User: The target is a histidine phosphatase family protein from Actinomycetota.

Target sequence: MGQTIHFVRHGEVYNPEKILYGLQPGWRLSDRGLEMAHAVAEWSKTLNLGAIHSSPLQRAQETSVPIIANHDLKLTTDSNLIEARNIFEGKKFELGSGVLRHPKSWRYLWNPWRPSWGEPYSELINRMLKGLFAARDAASGKDAICVSHQLPIWILRSAIEGRRLLHDPRKRECSLASVTSFELNTDGMISSVSYSEPAKHLLQK

Starting minibinder sequence: MSVFEIFLKFEEYVKEEYGLSKEEQEQLEQAFDQFMTELEETGIDDDEEQKKMFLEWFKKLMGMSDEEMEEMKRKVGLI

Predicted structure:
Amino acid sequence: MGQTIHFVRHGEVYNPEKILYGLQPGWRLSDRGLEMAHAVAEWSKTLNLGAIHSSPLQRAQETSVPIIANHDLKLTTDSNLIEARNIFEGKKFELGSGVLRHPKSWRYLWNPWRPSWGEPYSELINRMLKGLFAARDAASGKDAICVSHQLPIWILRSAIEGRRLLHDPRKRECSLASVTSFELNTDGMISSVSYSEPAKHLLQK
Amino acid sequence: MSVFEIFLKFEEYVKEEYGLSKEEQEQLEQAFDQFMTELEETGIDDDEEQKKMFLEWFKKLMGMSDEEMEEMKRKVGLI
């Protein structure tokens, strides 16, 4: 019997002002997002779960609540499952127009915005694999659920399937409250990936 | 031209202009990926509005002046 680690993208966030909220705390699920979480919970009833892990962000934690209610398990918060970082998160990196000209030697010495525009894909993949294997180990041979976010889940899947990481983001297969499932072989290595949309009836257009 | 296609042209331009390493290119690509995820979660689906938000985002990300942004747009054939 194979072990499967299921990655759930959180449900819809309440965002009537249509704000780019990124990693900001305090972004709760909408009413439809809660319905999405319940759809995932219903889907999970047939699973033999040994662990439920979640990103620390409120939207992921809230998506986890209905799932936990259907299983006799405690929620584990795992920071490895958090959303991908972006350069604007809590930082001021531009010093005006200081980067307008970049002689190559000056680029290495005088470019304060150089550190990062975003989290490198390799770091994202590495921490998502750590999250996957932590849930694998905690589940003790049973299945596990990891509640996380679109980009980390999609990039992990892409890496496993050998896809080019640069892609048209509109073509990602990772809808709200979707499930990306990684089946493990007897050596504990990922052997296949499948995709489910328990909340498909709640997705808009 | 889609936002993704515009990004690819902008990425090639800044790669040449700034001499980006492979790691820096990947970081720029990840930043774009995350921006598009955030844009999707706003529910905004109008193509012209998405392009406008992308252009503002990219200008801010790269710390470009209006003049630098206009020159890049011209060089890649956007204007």

Model: Every structure and every shift in binding discussed here is a prediction, not a measurement.

User: Suppose the binder has aspartate in place of Glu24 and glutamate in place of Ile44. Does it become a poorer binder?

Model: No, it is predicted to be about as good as before. Asp24, on the binder's second helix, keeps the salt bridge to target Arg114 but no longer reaches target Trp117. Glu44, in a loop, adds a salt bridge to target Lys18, while some contacts elsewhere disappear. Gains and losses may cancel, and the starting design remains the parent for the next candidate.

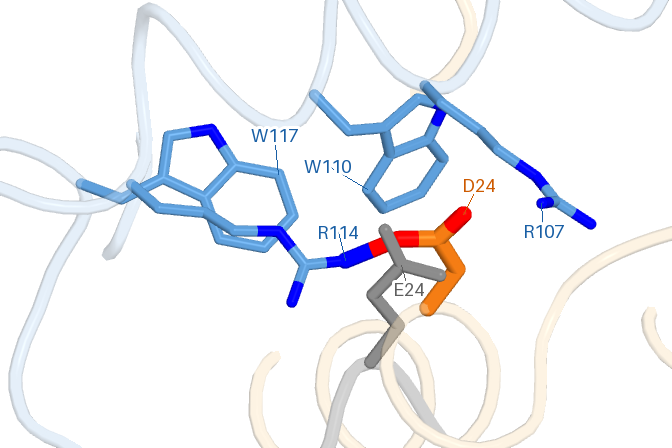
Aspartate in place of Glu24, with the old side chain gray, the new one orange, and target residues including Arg114 and Trp117 blue. The close-ups each come from a single predicted structure, whose polar contacts are dashed; the description keeps to bonds found in a majority of the models.

User: Is methionine in place of Glu26 worth keeping for binding purposes?

Model: Not especially; predicted binding barely changes. Glu26 only grazes target Tyr121, and methionine finds no lasting partner. Although the binder shifts, this side chain seems to contribute little. The parent stays.

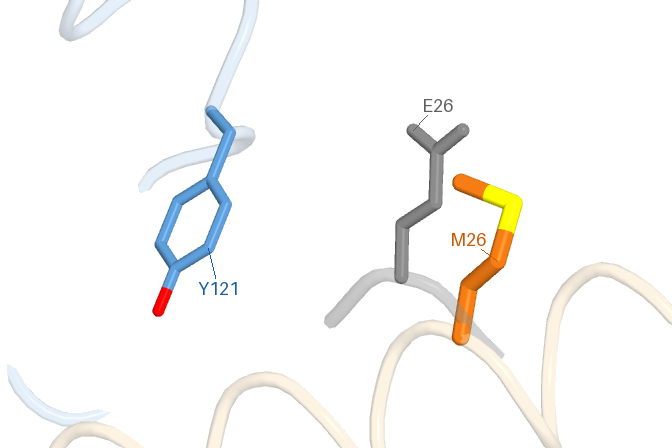
Methionine in place of Glu26, shown with target Tyr121.

User: Is the candidate with lysine in place of Phe4 predicted to bind more strongly?

Model: No, it is predicted to bind more weakly and is dropped. Phe4, on the first helix, rests against a target loop at His167, Asp168 and Pro169. A flexible, charged chain is probably a poor substitute for that ring, but the candidate cannot be placed reliably, so its contacts are unknown.

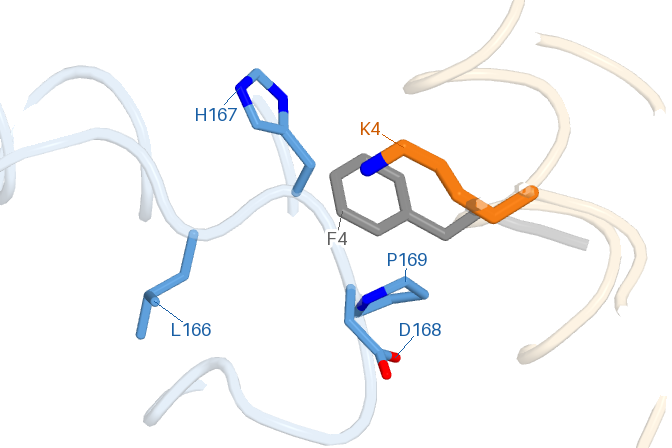
Lysine in place of Phe4, with target Leu166, His167, Asp168 and Pro169.

User: Do alanine in place of Thr42 and glutamine in place of Lys60 make the binder less effective?

Model: No, more effective in the predictions, and this becomes the parent. Ala42 stays against target Lys18 but leaves target Leu20. Gln60, on the third helix, gives up target Phe88 and just brushes Phe93. The binder resettles, bringing its Met62 against target Trp110. That repositioning may help, though neither change can be credited alone.

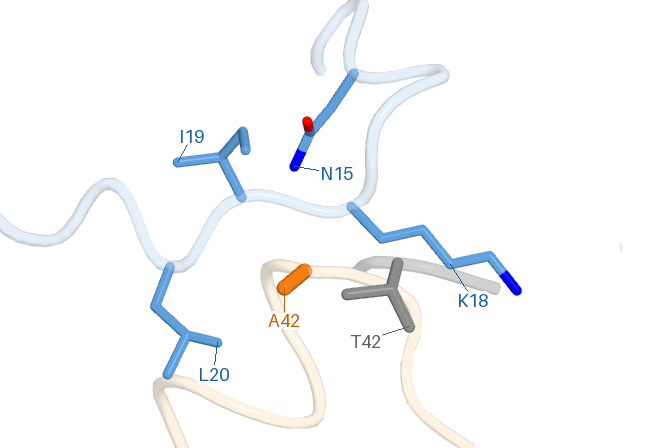
Alanine in place of Thr42, with target Asn15, Lys18, Ile19 and Leu20.

User: In what direction, if any, do glutamate in place of Asp33 and asparagine in place of Gln34 move binding?

Model: Predicted binding stays put, and so does the parent. Glu33 retains the salt bridge to target Arg172 and trades a hydrogen bond with target Tyr121 for bonds to His167. The shorter Asn34 largely withdraws from target Leu151. Preserving the charge pair may be what makes the rest tolerable.

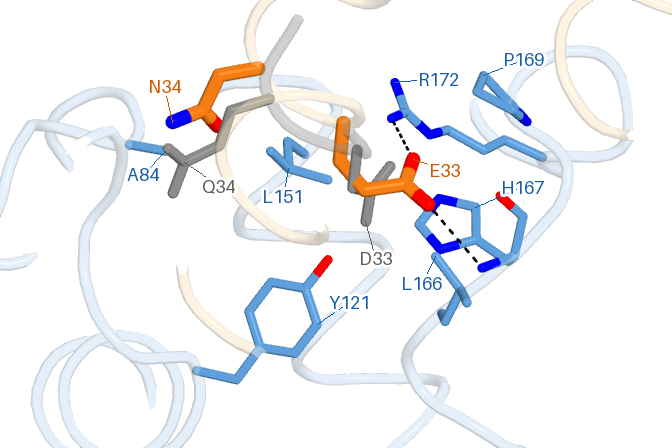
Glutamate in place of Asp33 and asparagine in place of Gln34, with target Tyr121, Leu151, His167 and Arg172.

User: Would alanine in place of Glu24 and valine in place of Leu28 disrupt binding?

Model: No, modelled binding looks undisturbed. Ala24 loses most of the glutamate's contact with target Trp110, but Val28 still offers target Trp117 a nonpolar surface, as leucine does. New contacts elsewhere, including binder Val14 against target Trp106, bring no net advantage, so neither change is kept.

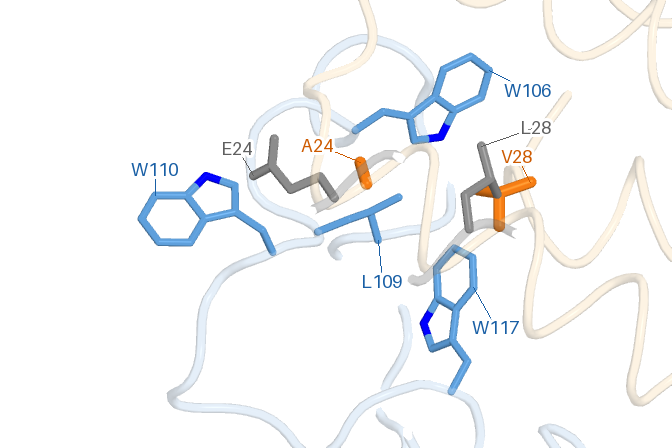
Alanine in place of Glu24 and valine in place of Leu28, with target Trp106, Trp110 and Trp117.

User: Suppose there is valine in place of Gln27 and isoleucine in place of Thr37. Is this a poorer binder?

Model: Yes, a poorer one by prediction, so the parent stands. Val27 lies against target Trp117, as glutamine does. Ile37 meets target Gln150, Leu151 and Arg172 but lacks the hydroxyl with which threonine can hydrogen-bond to that arginine. Losing the bond is a plausible cost, although Val27 may share the blame.

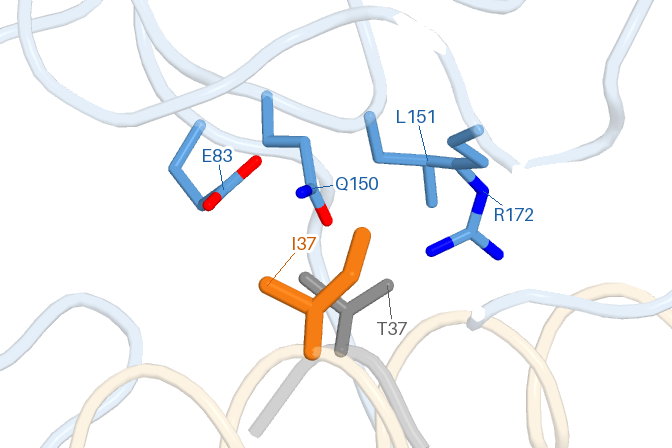
Isoleucine in place of Thr37, with target Glu83, Gln150, Leu151 and Arg172.

User: If histidine in place of Glu41 and serine in place of Ala42 are adopted, are they worth keeping?

Model: No, predicted binding declines with them. In the parent, Glu41 forms a salt bridge with target Arg9 and a hydrogen bond with target Tyr21, while Ala42 touches target Lys18. Histidine cannot supply the negative charge, which may explain the decline, but there is no dependable bound structure to confirm it.

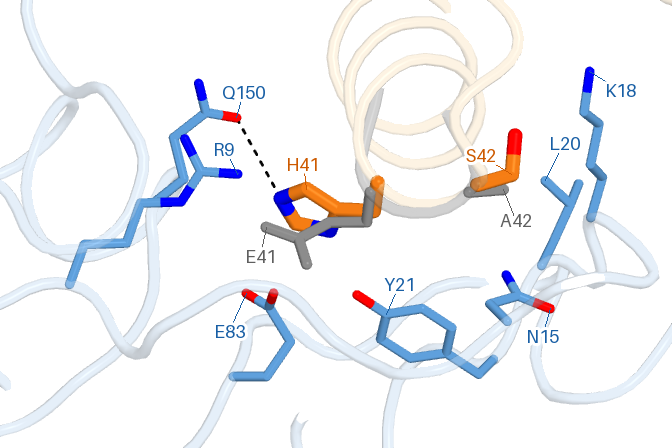
Histidine in place of Glu41 and serine in place of Ala42, with target Arg9, Lys18 and Tyr21.

User: Is the candidate with proline in place of Leu28 and arginine in place of Glu40 predicted to bind more strongly?

Model: No, weaker binding is expected, and it is set aside. Pro28 loses leucine's contact with target Trp117, and proline tends to distort helices. Arg40 forfeits the salt bridge to target Arg9 and merely skims target Pro169 and Arg170. Either change could account for the result.

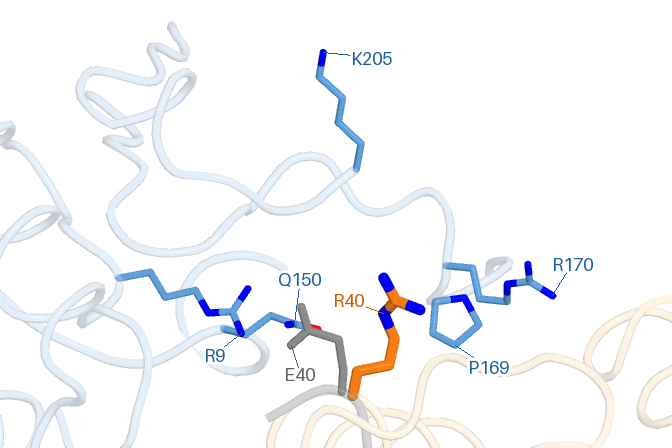
Arginine in place of Glu40, with target Arg9, Gln150, Pro169 and Arg170.

User: Do serine in place of Gln30 and isoleucine in place of Gln34 render the binder less effective?

Model: No, it is computed to be more effective, and both changes carry forward. Ser30 remains beside target Tyr121 and hydrogen-bonds to the backbone of target Glu119. Position 34 moves from target Leu151 to the loop of Ala84, Arg85 and Asn86. A backbone hydrogen bond also appears between binder Gln27 and target Gly118. Together, the changes may seat the second helix more snugly against these loops.

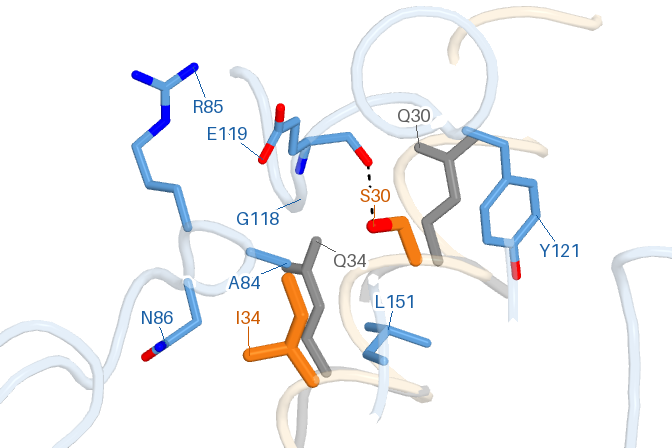
Serine in place of Gln30 and isoleucine in place of Gln34, with target Ala84, Arg85, Asn86, Glu119 and Tyr121.

User: Which way, if at all, do tyrosine in place of Ile34 and phenylalanine in place of Glu41 move binding?

Model: Sharply downward in the predictions, so the parent holds. Tyr34 touches the same loop residues as isoleucine. Phe41, however, abandons the salt bridge to target Arg9 and the hydrogen bonds to target His10 and Tyr21, lying instead against the target's Val13, Gly22, Trp27 and Arg59. The new surface contact seems unable to replace that polar network.

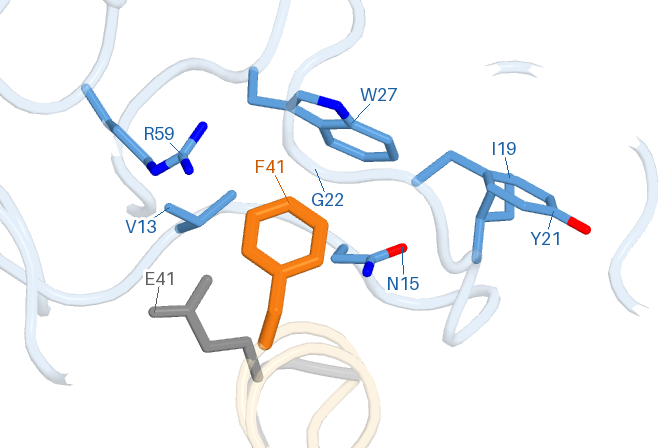
Phenylalanine in place of Glu41, with target Val13, Tyr21, Gly22, Trp27 and Arg59.

User: Would isoleucine in place of Glu41 and lysine in place of Glu56 disrupt binding?

Model: Yes, predicted binding is severely disrupted, and both are discarded. Ile41 still touches target Tyr21 but makes none of glutamate's polar bonds, and the binder shifts. Position 56 has no stable contact before or after, which points to the loss of Glu41 as the likelier cause.

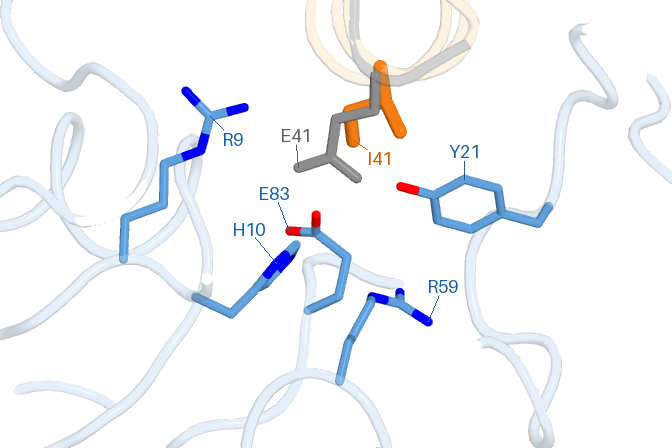
Isoleucine in place of Glu41, with target Arg9, His10 and Tyr21.

User: Suppose the binder carries glutamine in place of Phe4 and valine in place of Leu39. Does it become poorer?

Model: Yes, it is predicted to be far poorer, and the parent is retained. Gln4 hydrogen-bonds to the backbone of target His167 and touches Asp168, but loses the ring's broad coverage of that loop. Val39 also pulls back from target Leu20. As with lysine, position 4 seems to miss its aromatic surface, though valine may add to the loss.

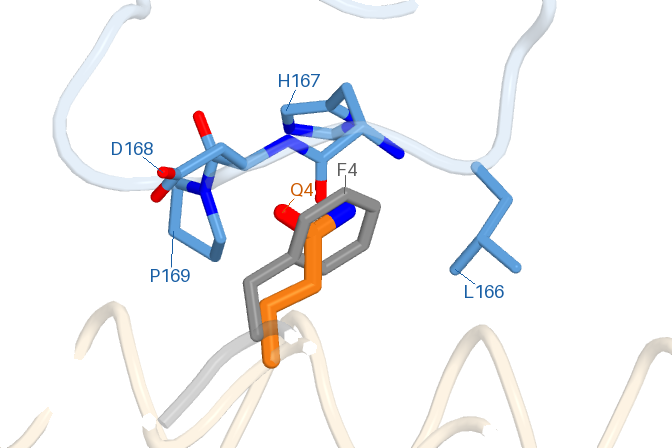
Glutamine in place of Phe4, with target Leu166, His167, Asp168 and Pro169.

User: Are leucine in place of Glu24 and aspartate in place of Glu40 worth adopting?

Model: Not especially; computed binding hardly moves, and neither is kept. Leu24 loses the salt bridge to target Arg114 and only grazes target Trp106 and Trp117. The binder shifts, yet Asp40 preserves the salt bridge to target Arg9 and the hydrogen bond to target Gln150. Charge may matter more than length at position 40.

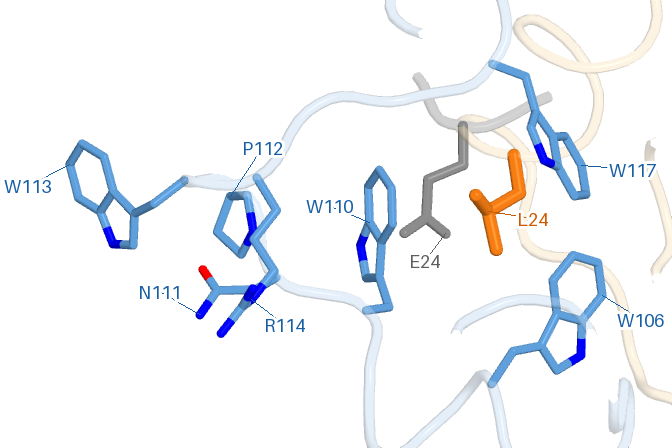
Leucine in place of Glu24, with target Trp106, Arg114 and Trp117.

User: Is the candidate with glutamate in place of Asp47 and asparagine in place of Gln60 predicted to bind more strongly?

Model: Yes, stronger binding is predicted, and it becomes the parent. Glu47 leans on target Arg170 without aspartate's salt bridge, and Asn60 loses glutamine's faint contacts with target Phe88, Leu95 and Leu100. These contacts do not explain the gain.

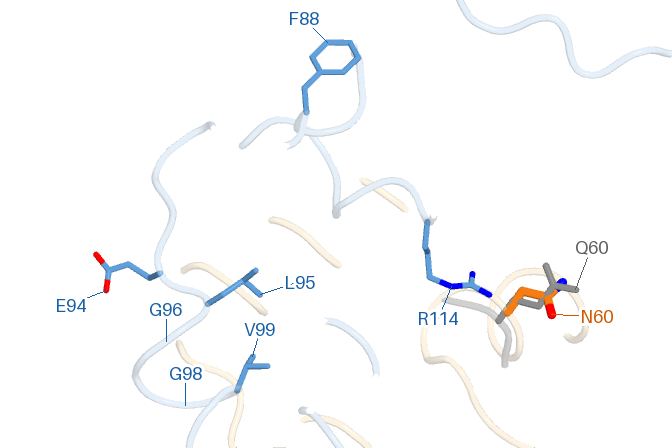
Asparagine in place of Gln60, with target Phe88, Glu94 and Leu95.

User: Do glutamine in place of Glu16 and phenylalanine in place of the binder's Leu20 make it less effective?

Model: No, it is modelled as equally effective, and the parent is unchanged. Position 16 has no lasting target partner either way. Phe20 loses leucine's contact with target Trp117, suggesting that this contribution from the binder's loop is dispensable.

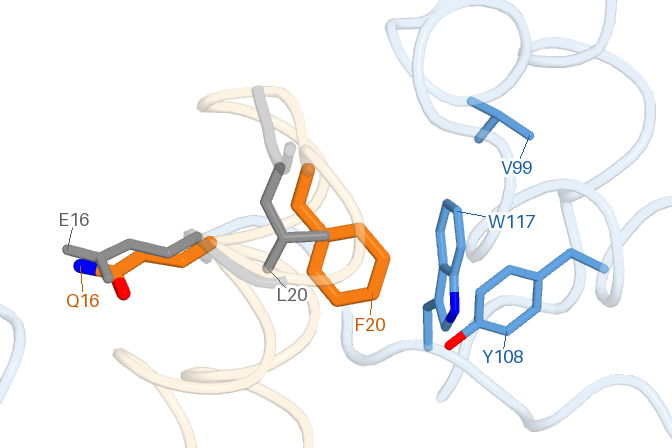
Glutamine in place of Glu16 and phenylalanine in place of Leu20, with target Val99, Tyr108 and Trp117.

User: In what direction, if any, does aspartate in place of Thr37 move binding?

Model: Downward, by prediction, so threonine stays. Aspartate turns the hydrogen bond with target Arg172 into a salt bridge, but also brings negative charge close to target Glu83. Binder Glu41 loses its bond to target His10 as well. The repulsion and the disturbed network probably outweigh the new charge pair.

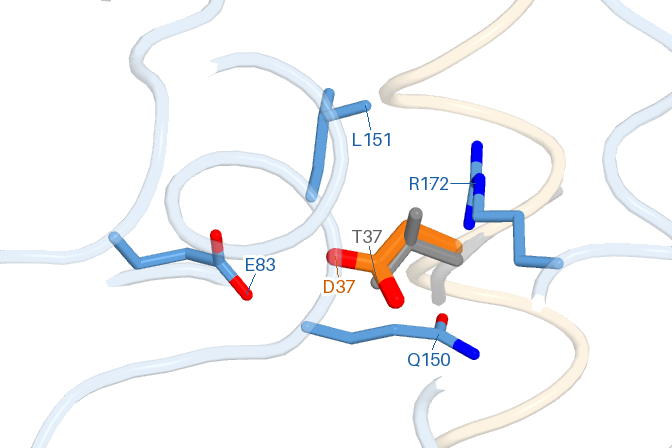
Aspartate in place of Thr37, with target Glu83, Gln150, Leu151 and Arg172.

User: Would arginine in place of Gln27 disrupt binding?

Model: No, it enhances predicted binding and is kept. Arg27 retains glutamine's contact with target Trp117 and the backbone bond to Gly118. It adds a salt bridge to target Glu89, hydrogen bonds to the target backbone at Ile87 and Gly118, and contact with target Pro120. Its length and charged tip appear well suited to spanning these two loops.

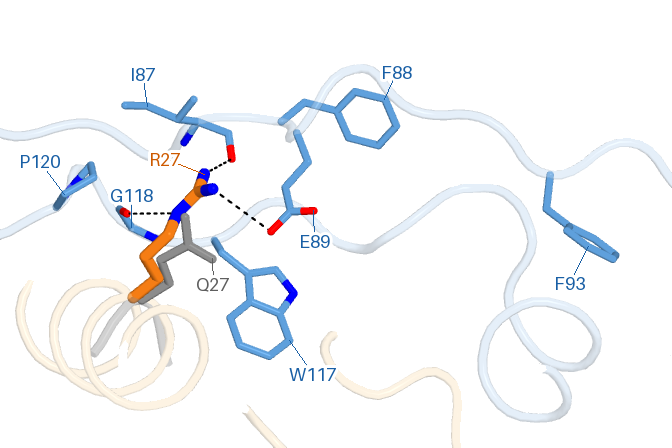
Arginine in place of Gln27, with target Ile87, Glu89, Trp117, Gly118 and Pro120.

User: Which design comes out best overall?

Model: That last candidate, which is predicted to bind far better than the start. It carries Arg27, Ser30, Ile34, Ala42, Glu47 and Asn60, and its interface is modelled with confidence.

Final sequence: MSVFEIFLKFEEYVKEEYGLSKEEQERLESAFDIFMTELEEAGIDDEEEQKKMFLEWFKNLMGMSDEEMEEMKRKVGLI

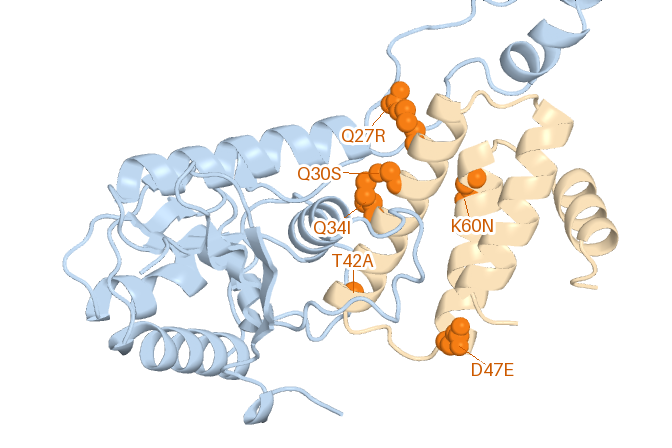
The final complex, with the target pale blue, the binder pale orange, and side chains that differ from the start as orange spheres.

User: What does this target want from a binder?

Model: The predictions favor an interface carried by the binder's second helix, supported by an aromatic ring at position 4 against the target loop from Leu166 to Pro169. They favor glutamate at 41 for target Arg9, His10 and Tyr21, and acids of either length at 33 and 40 for target Arg172 and Arg9, respectively. At 37, neutral threonine bonds to target Arg172 without repelling Glu83.

Arginine at 27 is the only gain traced to a single change. Serine at 30 with isoleucine at 34 is favored as a pair, and the changes at 42, 47 and 60 likewise share their credit. Positions 16, 24 and 26 look tolerant.

The predictions argue against lysine at 4 and aspartate at 37. From paired changes, they also suggest avoiding glutamine at 4, isoleucine at 37, proline within the second helix, charge reversal at 40 and, especially, loss of the acid at 41.